Student: The target is a YbjN domain-containing protein from Bacillales.

Target sequence: MSNVERFKELLRQKEIYMNEGTNEDGSVFFRTEQKLKNGGSIGLVVAFSVEEHMVDVYGFDIAEITDPLKKESIHKLLNEINIDYRFNKFYMDNQGRISSSAALIFEDNFNPNVVFRLMVMALNTADEVYPKFMKVMWS

Starting minibinder: MKESDAEKFRRLIKEVLKELGYSPEEQEEFLASIAKEPKRMEYLHYIIEKSKDPEEAIKKLKEVIEELRQ

Here is the predicted structure of the unmutated complex.
């Protein structure tokens, strides 16, 4: 059973739907859109490398910073968040969109529960930090 | 017409690049480059799937891709 198939089986057992897709090289990704408890939403993506030994967990578009005068304050906040949270990197694109990223490498002991746990941490961390971004944007 | 995720991605990205003035050769170079950047590639896929129709997808993709030109 491939690592992708093992992850799909875990999602089925947990009754969790994620939309499955494939890249041109045949690598597989899974996506779901989730609402954050404290406002906003997150595009959760689990992307497998083609050899299935590397897995990325992205949290896309957690927030959007529309005031260009706040971008420097947001960069400072991002640095503080990235110091405080061990498992996720937060970043802002030039359009002010805030996203998160995490990565895993598996040698020969793939465990889909580890990937799932990282997904849950991405969701929970995004939820926890969302108000911090909103506080800066409205200050 | 049954279009795969990869075929849709290629078609929409090339349409945006053409609108931005990329030659066919430059379009292929962009696609090859982005394939080596999983985060950016997956974000572009995310935009396409999240969009209600191709017109919305092209608009959002154009915004993001122009950002990469800087």
């Amino acid at each position: 059973m491939s690592n992708v198939e093992r992850f799909k089986e875990l999602l089925r057992q947990k009754e969790i739907y994620m939309n499955e897709g494939t890249n041109e090289d045949g690598s597989v990704f899974f996506r779901t859109e989730q609402k954050l408890k404290n406002g906003g939403s997150i595009g959760l993506v689990v992307a497998f490398s083609v050899e299935e030994h590397m897995v990325d967990v992205y949290g896309f578009d957690i927030a959007e910073i529309t005031d260009p005068l706040k971008k420097e304050s947001i960069h400072k906040l991002l640095n503080e968040i990235n110091i405080d949270y061990r498992f996720n990197k937060f970043y802002m694109d030039n359009q002010g969109r805030i996203s998160s990223s995490a990565a895993l490498i598996f040698e020969d002991n793939f465990n889909p529960n580890v990937v799932f746990r990282l997904m849950v941490m991405a969701l929970n961390t995004a939820d926890e930090v969302y108000p911090k971004f909103m506080k800066v944007m409205w200050s | 017409m049954k279009e795969s995720d990869a075929e849709k991605f290629r078609r929409l990205i090339k349409e945006v690049l053409k609108e931005l003035g990329y030659s066919p050769e430059e379009q292929e170079e962009f696609l090859a480059s982005i394939a080596k950047e999983p985060k950016r590639m997956e974000y572009l896929h995310y935009i396409i799937e999240k969009s209600k129709d191709p017109e919305e997808a092209i608009k959002k993709l154009k915004e993001v891709i122009e950002e990469l030109r800087q």

Tutor: All structures and binding effects here are predicted by computer rather than measured in a laboratory.

Student: What happens with Tyr46Leu and Glu67Thr in the binder?

Tutor: They are predicted to weaken binding greatly. Tyr46 lay against target Arg31, Gly43, Phe60 and Asp61 and hydrogen-bonded to Glu33, while Glu67 bonded to the target's Asn94 backbone. The variant has no reliable placement, so its contacts are unknown. Leucine may be too small to replace the ring.

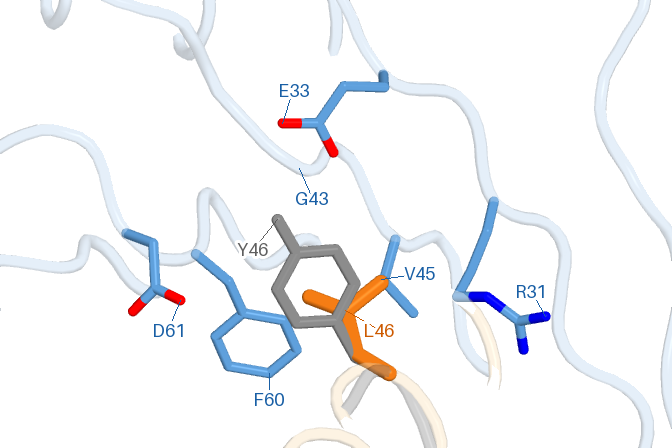
Tyr46Leu overlaid on the earlier pose near target Arg31, Glu33 and Phe60, with the old side chain gray, the new orange and target residues blue. In every panel, a dashed line is a polar contact in that particular model; some don't hold up in repeat predictions, and the text doesn't count them.

Student: What about Glu42Phe with Glu63Asp?

Tutor: This variant scores above the start and becomes the best design so far. Glu42, on helix 3, held a charge against target Phe29, Ala47, Tyr58 and Phe60. Phenylalanine gives up a hydrogen bond to target Asn23 but adds Val45, and probably suits this largely nonpolar patch better. Asp63 loses the salt bridge to target Arg97.

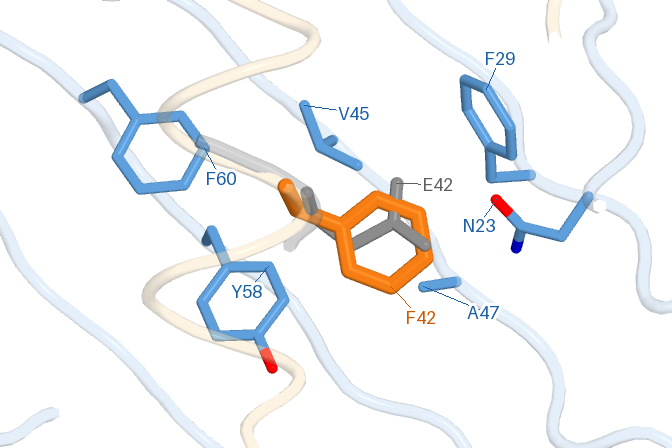
Glu42Phe among target Phe29, Val45, Ala47, Tyr58 and Phe60.

Student: On that design, how do Pro38Ile and Tyr43Lys fare?

Tutor: Affinity is expected to drop sharply, and no trustworthy pose emerges. Pro38 only grazed target Tyr58, but Tyr43 rested on target Phe60 and hydrogen-bonded to Asp61 and Arg97. Losing that ring or the proline's backbone constraint could be responsible.

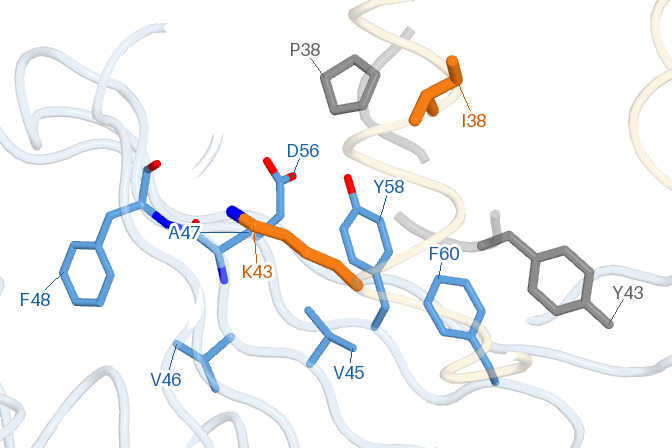
Tyr43Lys and Pro38Ile overlaid on the earlier pose, with target Asp56, Tyr58 and Phe60.

Student: And Lys50Ile, Glu63Asp's position changed again by Asp63Asn, and Glu67Lys?

Tutor: Together they score far below the best design so far. Positions 50 and 63 make little contact before or after. Lys67 loses glutamate's salt bridge to target Arg97 and its bond to the Gln95 backbone, and binder Lys39 loses its backbone hydrogen bond with target Tyr58. A positive charge near Arg97 may be unwelcome.

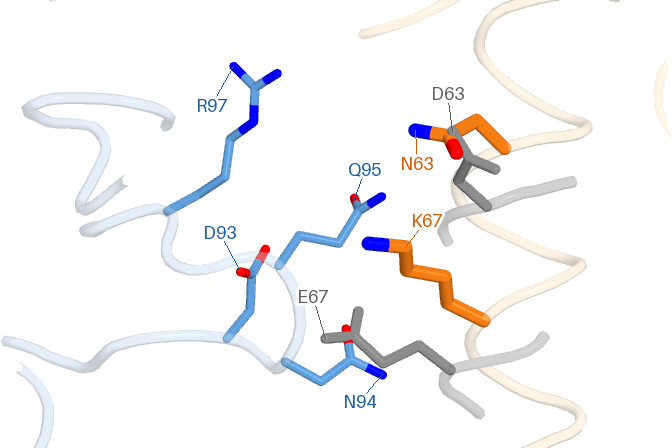
Glu67Lys and Asp63Asn beside target Asn94, Gln95 and Arg97.

Student: What do Asp5Gln and His45Leu do?

Tutor: They leave predicted binding about the same and are not kept. Gln5, on helix 1, trades a salt bridge with target Arg31 for contacts with Gly21, Phe29 and the Thr22 backbone. Leu45 still meets target Phe29 but cannot hydrogen-bond to Asn23. Gains and losses may cancel.

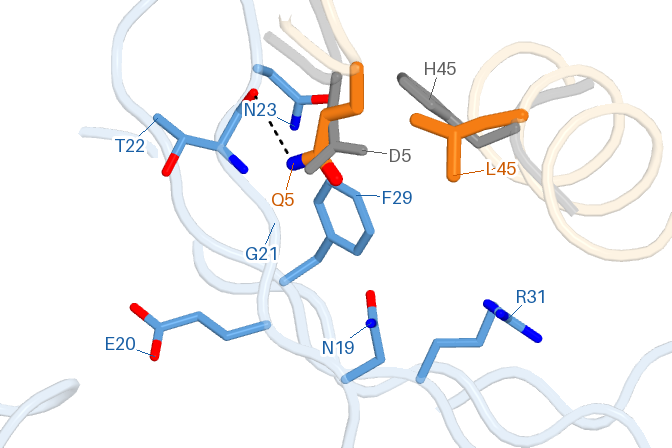
Asp5Gln and His45Leu near target Thr22, Asn23, Phe29 and Arg31.

Student: How about Pro38Met with Tyr43Glu?

Tutor: The pair is predicted to weaken binding severely, leaving the pose uncertain. Glutamate would put a negative charge near target Asp61, where tyrosine made a hydrogen bond. The proline is also gone, so the cause remains open.

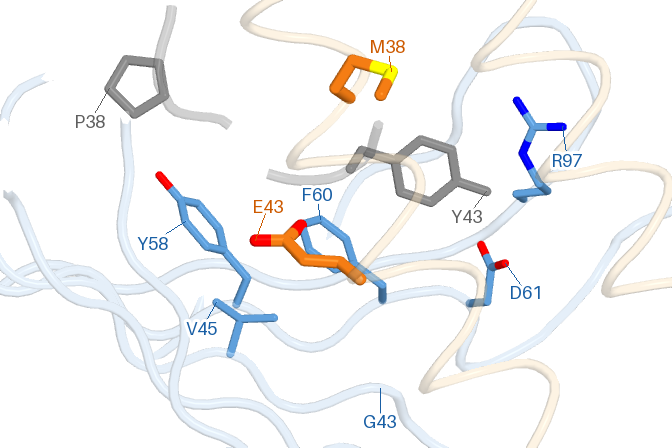
Tyr43Glu and Pro38Met overlaid on the earlier pose, with target Tyr58, Phe60, Asp61 and Arg97.

Student: What follows from Ala6Leu and His45Phe?

Tutor: They are expected to reduce affinity greatly. Leu6 keeps target Glu24 but loses Asn23, while Phe45 keeps target Phe29 without histidine's bond to Asn23. Binder Tyr46 also loses its bond to target Glu33. Since Leu45 gave up the Asn23 bond with little net effect, added bulk seems the likelier problem.

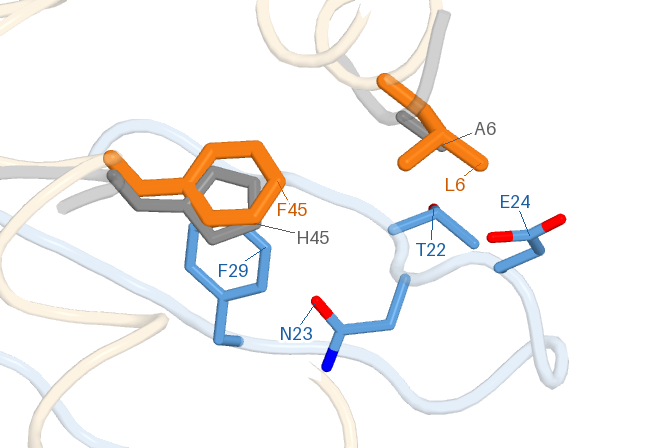
Ala6Leu and His45Phe beside target Asn23, Glu24 and Phe29.

Student: And Arg10Lys with Tyr43Phe?

Tutor: This variant scores below the best design so far. Lys10 preserves the salt bridge to target Glu24. Phe43 still lies against target Phe60 and Arg97, but without the hydroxyl it bonds to neither Asp61 nor Arg97, suggesting that polar contact matters here. Binder Tyr46 again loses its bond to target Glu33.

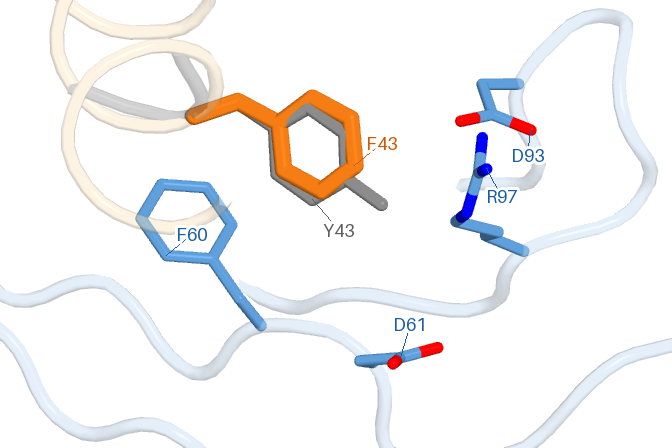
Tyr43Phe with target Phe60, Asp61 and Arg97.

Student: What about Pro38Val and Glu67Asp?

Tutor: A large loss of affinity is expected, with no dependable pose. Aspartate keeps the charge but may fall short of target Arg97, which Glu67 reached. This is also another variant that replaces Pro38 and cannot be placed, hinting that the proline helps shape the binder.

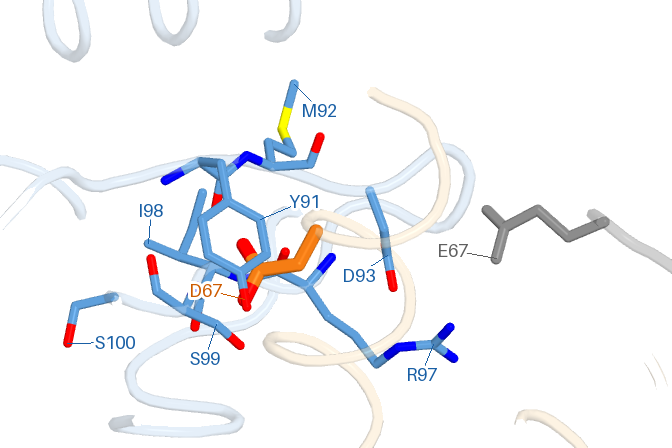
Glu67Asp overlaid on the earlier pose, near target Tyr91, Asp93 and Arg97.

Student: How do Lys50Asp, Asp63Gly and Glu67Lys do?

Tutor: They are predicted to weaken binding substantially. Asp50 brings a negative charge close to target Glu33, and Lys67 again forfeits the bridge to target Arg97. Gly63 and Lys67 make backbone bonds to target Gln95 and Asn94, but binder Asp5, Lys39 and Tyr46 all lose polar contacts. Mismatched charges plausibly contribute.

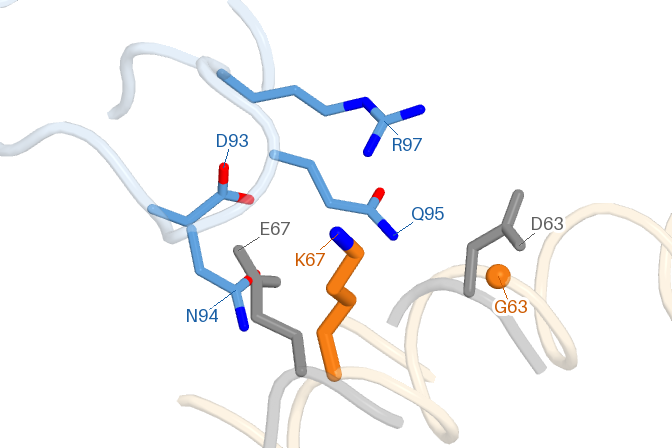
Glu67Lys and Asp63Gly near target Asn94, Gln95 and Arg97.

Student: What happens with Tyr46Trp and Glu49Tyr?

Tutor: These are expected to enhance affinity, and both carry forward into a new best design so far. Trp46 gives up the hydrogen bond to target Glu33 and contact with Asp61, but spreads across Arg31, Thr32, Glu33, Gly43 and Phe60. Tyr49 replaces a salt bridge to target Arg31 with packing against Arg31 and Asn19. Broad rings probably cover this strand surface well, though neither mutation is tested alone.

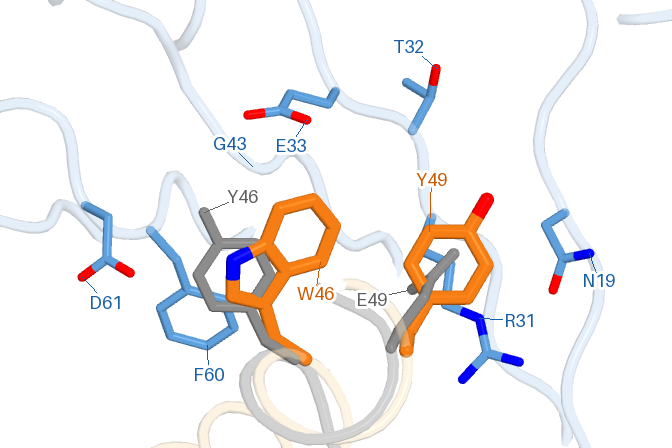
Tyr46Trp and Glu49Tyr with target Asn19, Arg31, Glu33 and Phe60.

Student: From there, what about Asp5Thr, Phe42Met and Glu67Gly?

Tutor: The combination is predicted to strengthen binding and becomes the best design so far. Thr5 exchanges the bridge to target Arg31 for a bond to the Thr22 backbone. Met42 leaves target Asn23 and reaches Val45, which Phe42 had lost in the previous variant, perhaps because a flexible chain fits more easily. Glu67 by now only leaned on target Asn94 and Gln95, whereas Gly67 bonds to Asn94 through its backbone. The credit cannot be divided among them.

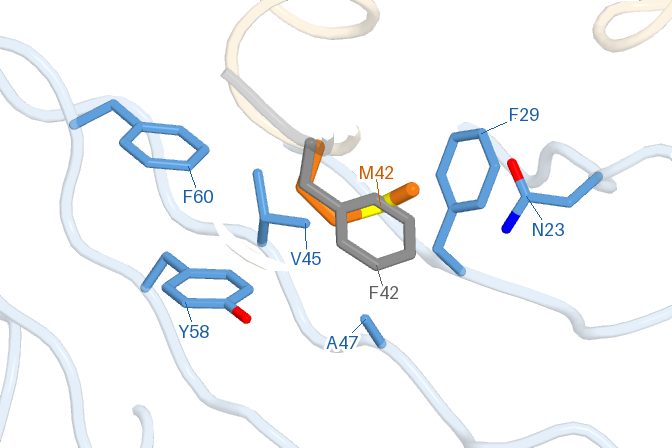
Phe42Met among target Phe29, Val45, Ala47, Tyr58 and Phe60.

Student: And Ala6Leu, Lys39His and Met42Leu on that design?

Tutor: That variant scores below it. Leu6 loses alanine's backbone bond with target Thr22, and neighboring binder Thr5 loses its bond there too. His39 still touches target Tyr58 but drops the backbone bond and the Tyr91 contact. Leu42 misses target Val45 and Ala47. Any of these could contribute.

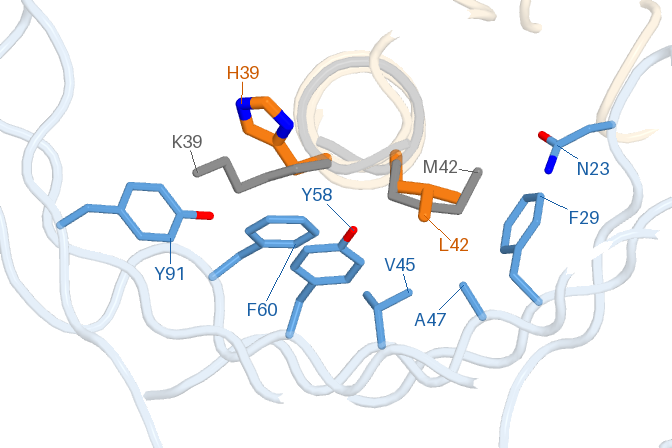
Met42Leu and Lys39His with target Val45, Ala47, Tyr58 and Tyr91.

Student: What do Tyr43Arg and Val64Leu do?

Tutor: Expected affinity hardly changes, so neither is adopted. Arg43 stays on target Phe60 and forms salt bridges with Asp61 and Asp93, perhaps offset by repulsion from Arg97, to which tyrosine bonded. Leu64, on helix 4, settles against target Gln95, which valine only brushed.

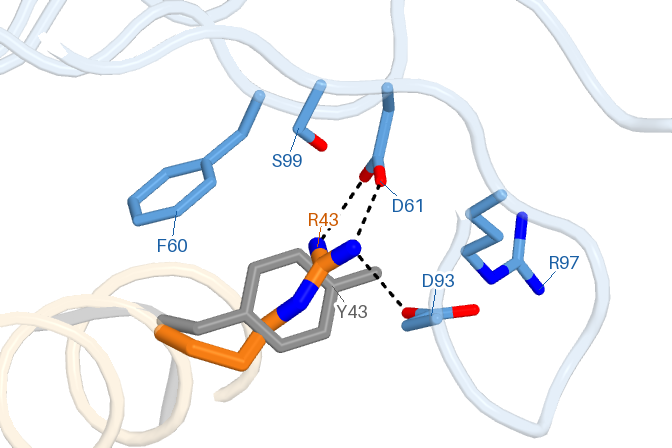
Tyr43Arg near target Phe60, Asp61, Asp93 and Arg97.

Student: How about Arg10Ile, Met42Leu and Tyr43Gly?

Tutor: They are predicted to weaken binding. Ile10 touches target Glu24 but cannot form arginine's salt bridge. Gly43 makes only slight contact with target Phe60 and loses the bonds to Asp61 and Arg97. Leu42 keeps methionine's partners this time, so the other mutations are the likelier causes.

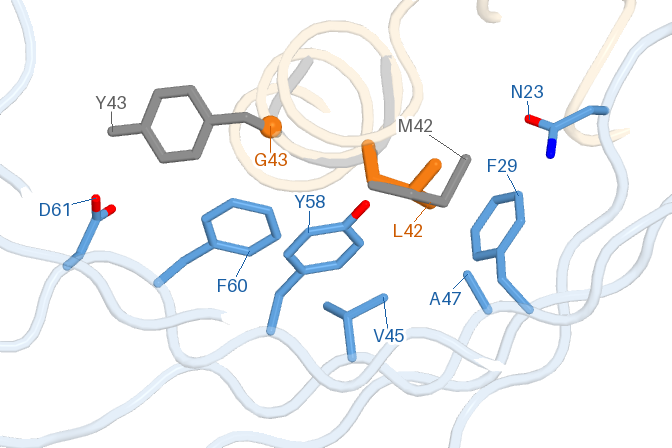
Met42Leu and Tyr43Gly with target Phe29, Tyr58, Phe60 and Asp61.

Student: And Lys39Arg with Val64Ala?

Tutor: This scores level with the best design so far, which stays. Arg39 reproduces lysine's backbone bond to target Tyr58 and its packing against Tyr58 and Tyr91, so either long chain seems to serve. Ala64, like valine, hardly reaches the target.

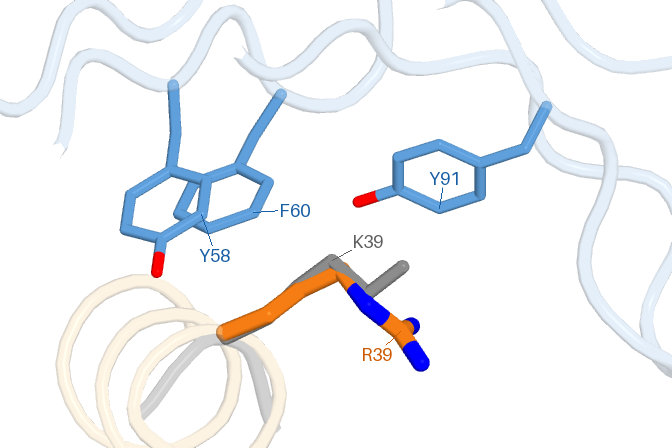
Lys39Arg beside target Tyr58, Phe60 and Tyr91.

Student: What about Tyr49His and Val64Thr?

Tutor: Predicted binding is essentially unchanged, and they are not kept. His49 covers target Asn19 and Arg31 as tyrosine did, suggesting a smaller ring suffices. Thr64 adds a hydrogen bond to target Arg97 without evident net benefit.

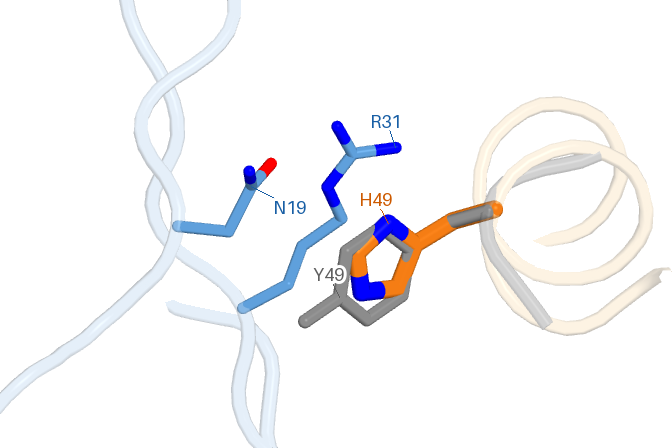
Tyr49His against target Asn19 and Arg31.

Student: Which design comes out best overall?

Tutor: The one carrying Asp5Thr, Glu42Met, Tyr46Trp, Glu49Tyr, Glu63Asp and Glu67Gly relative to the start. It scores far above the starting design, and its interface is predicted with confidence.

Final sequence: MKESTAEKFRRLIKEVLKELGYSPEEQEEFLASIAKEPKRMMYLHWIIYKSKDPEEAIKKLKDVIEGLRQ

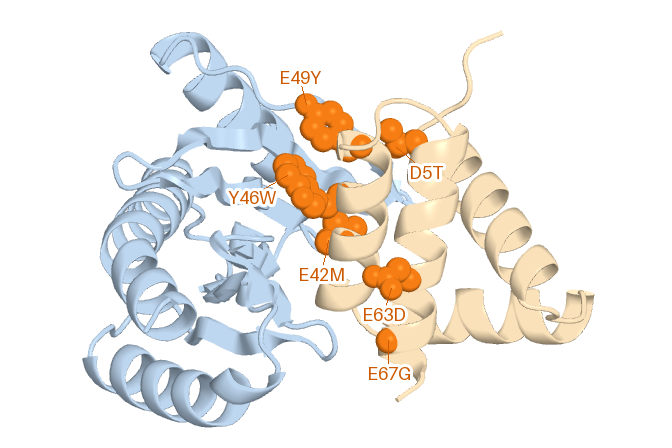
The final complex, with the target pale blue, the binder pale orange and side chains that differ from the start as orange spheres.

Student: What does this target want from a binder?

Tutor: The predictions favor helix 3 lying across the target's strands. Binder position 42 suits a nonpolar side chain, methionine in the best design, against target Phe29, Val45, Ala47, Tyr58 and Phe60. Rings at 46 and 49 cover the surface around target Arg31. Position 43 does best when it both rests on target Phe60 and bonds to Asp61, as tyrosine and arginine do, while lysine or arginine at 39 reaches target Tyr58 and Tyr91.

On helix 1, the predictions favor Thr5 and a small Ala6 beside target Thr22, with Arg10 pairing with Glu24. On helix 4, Asp63 and Gly67 meet target Asn94, Gln95 and Arg97, and position 64 is tolerant.

They argue against replacing Pro38, adding bulk at 6, shrinking 46 to leucine, or placing lysine at 67 or an acid at 43 or 50. Every variant combines mutations, so these preferences for individual positions remain inferences.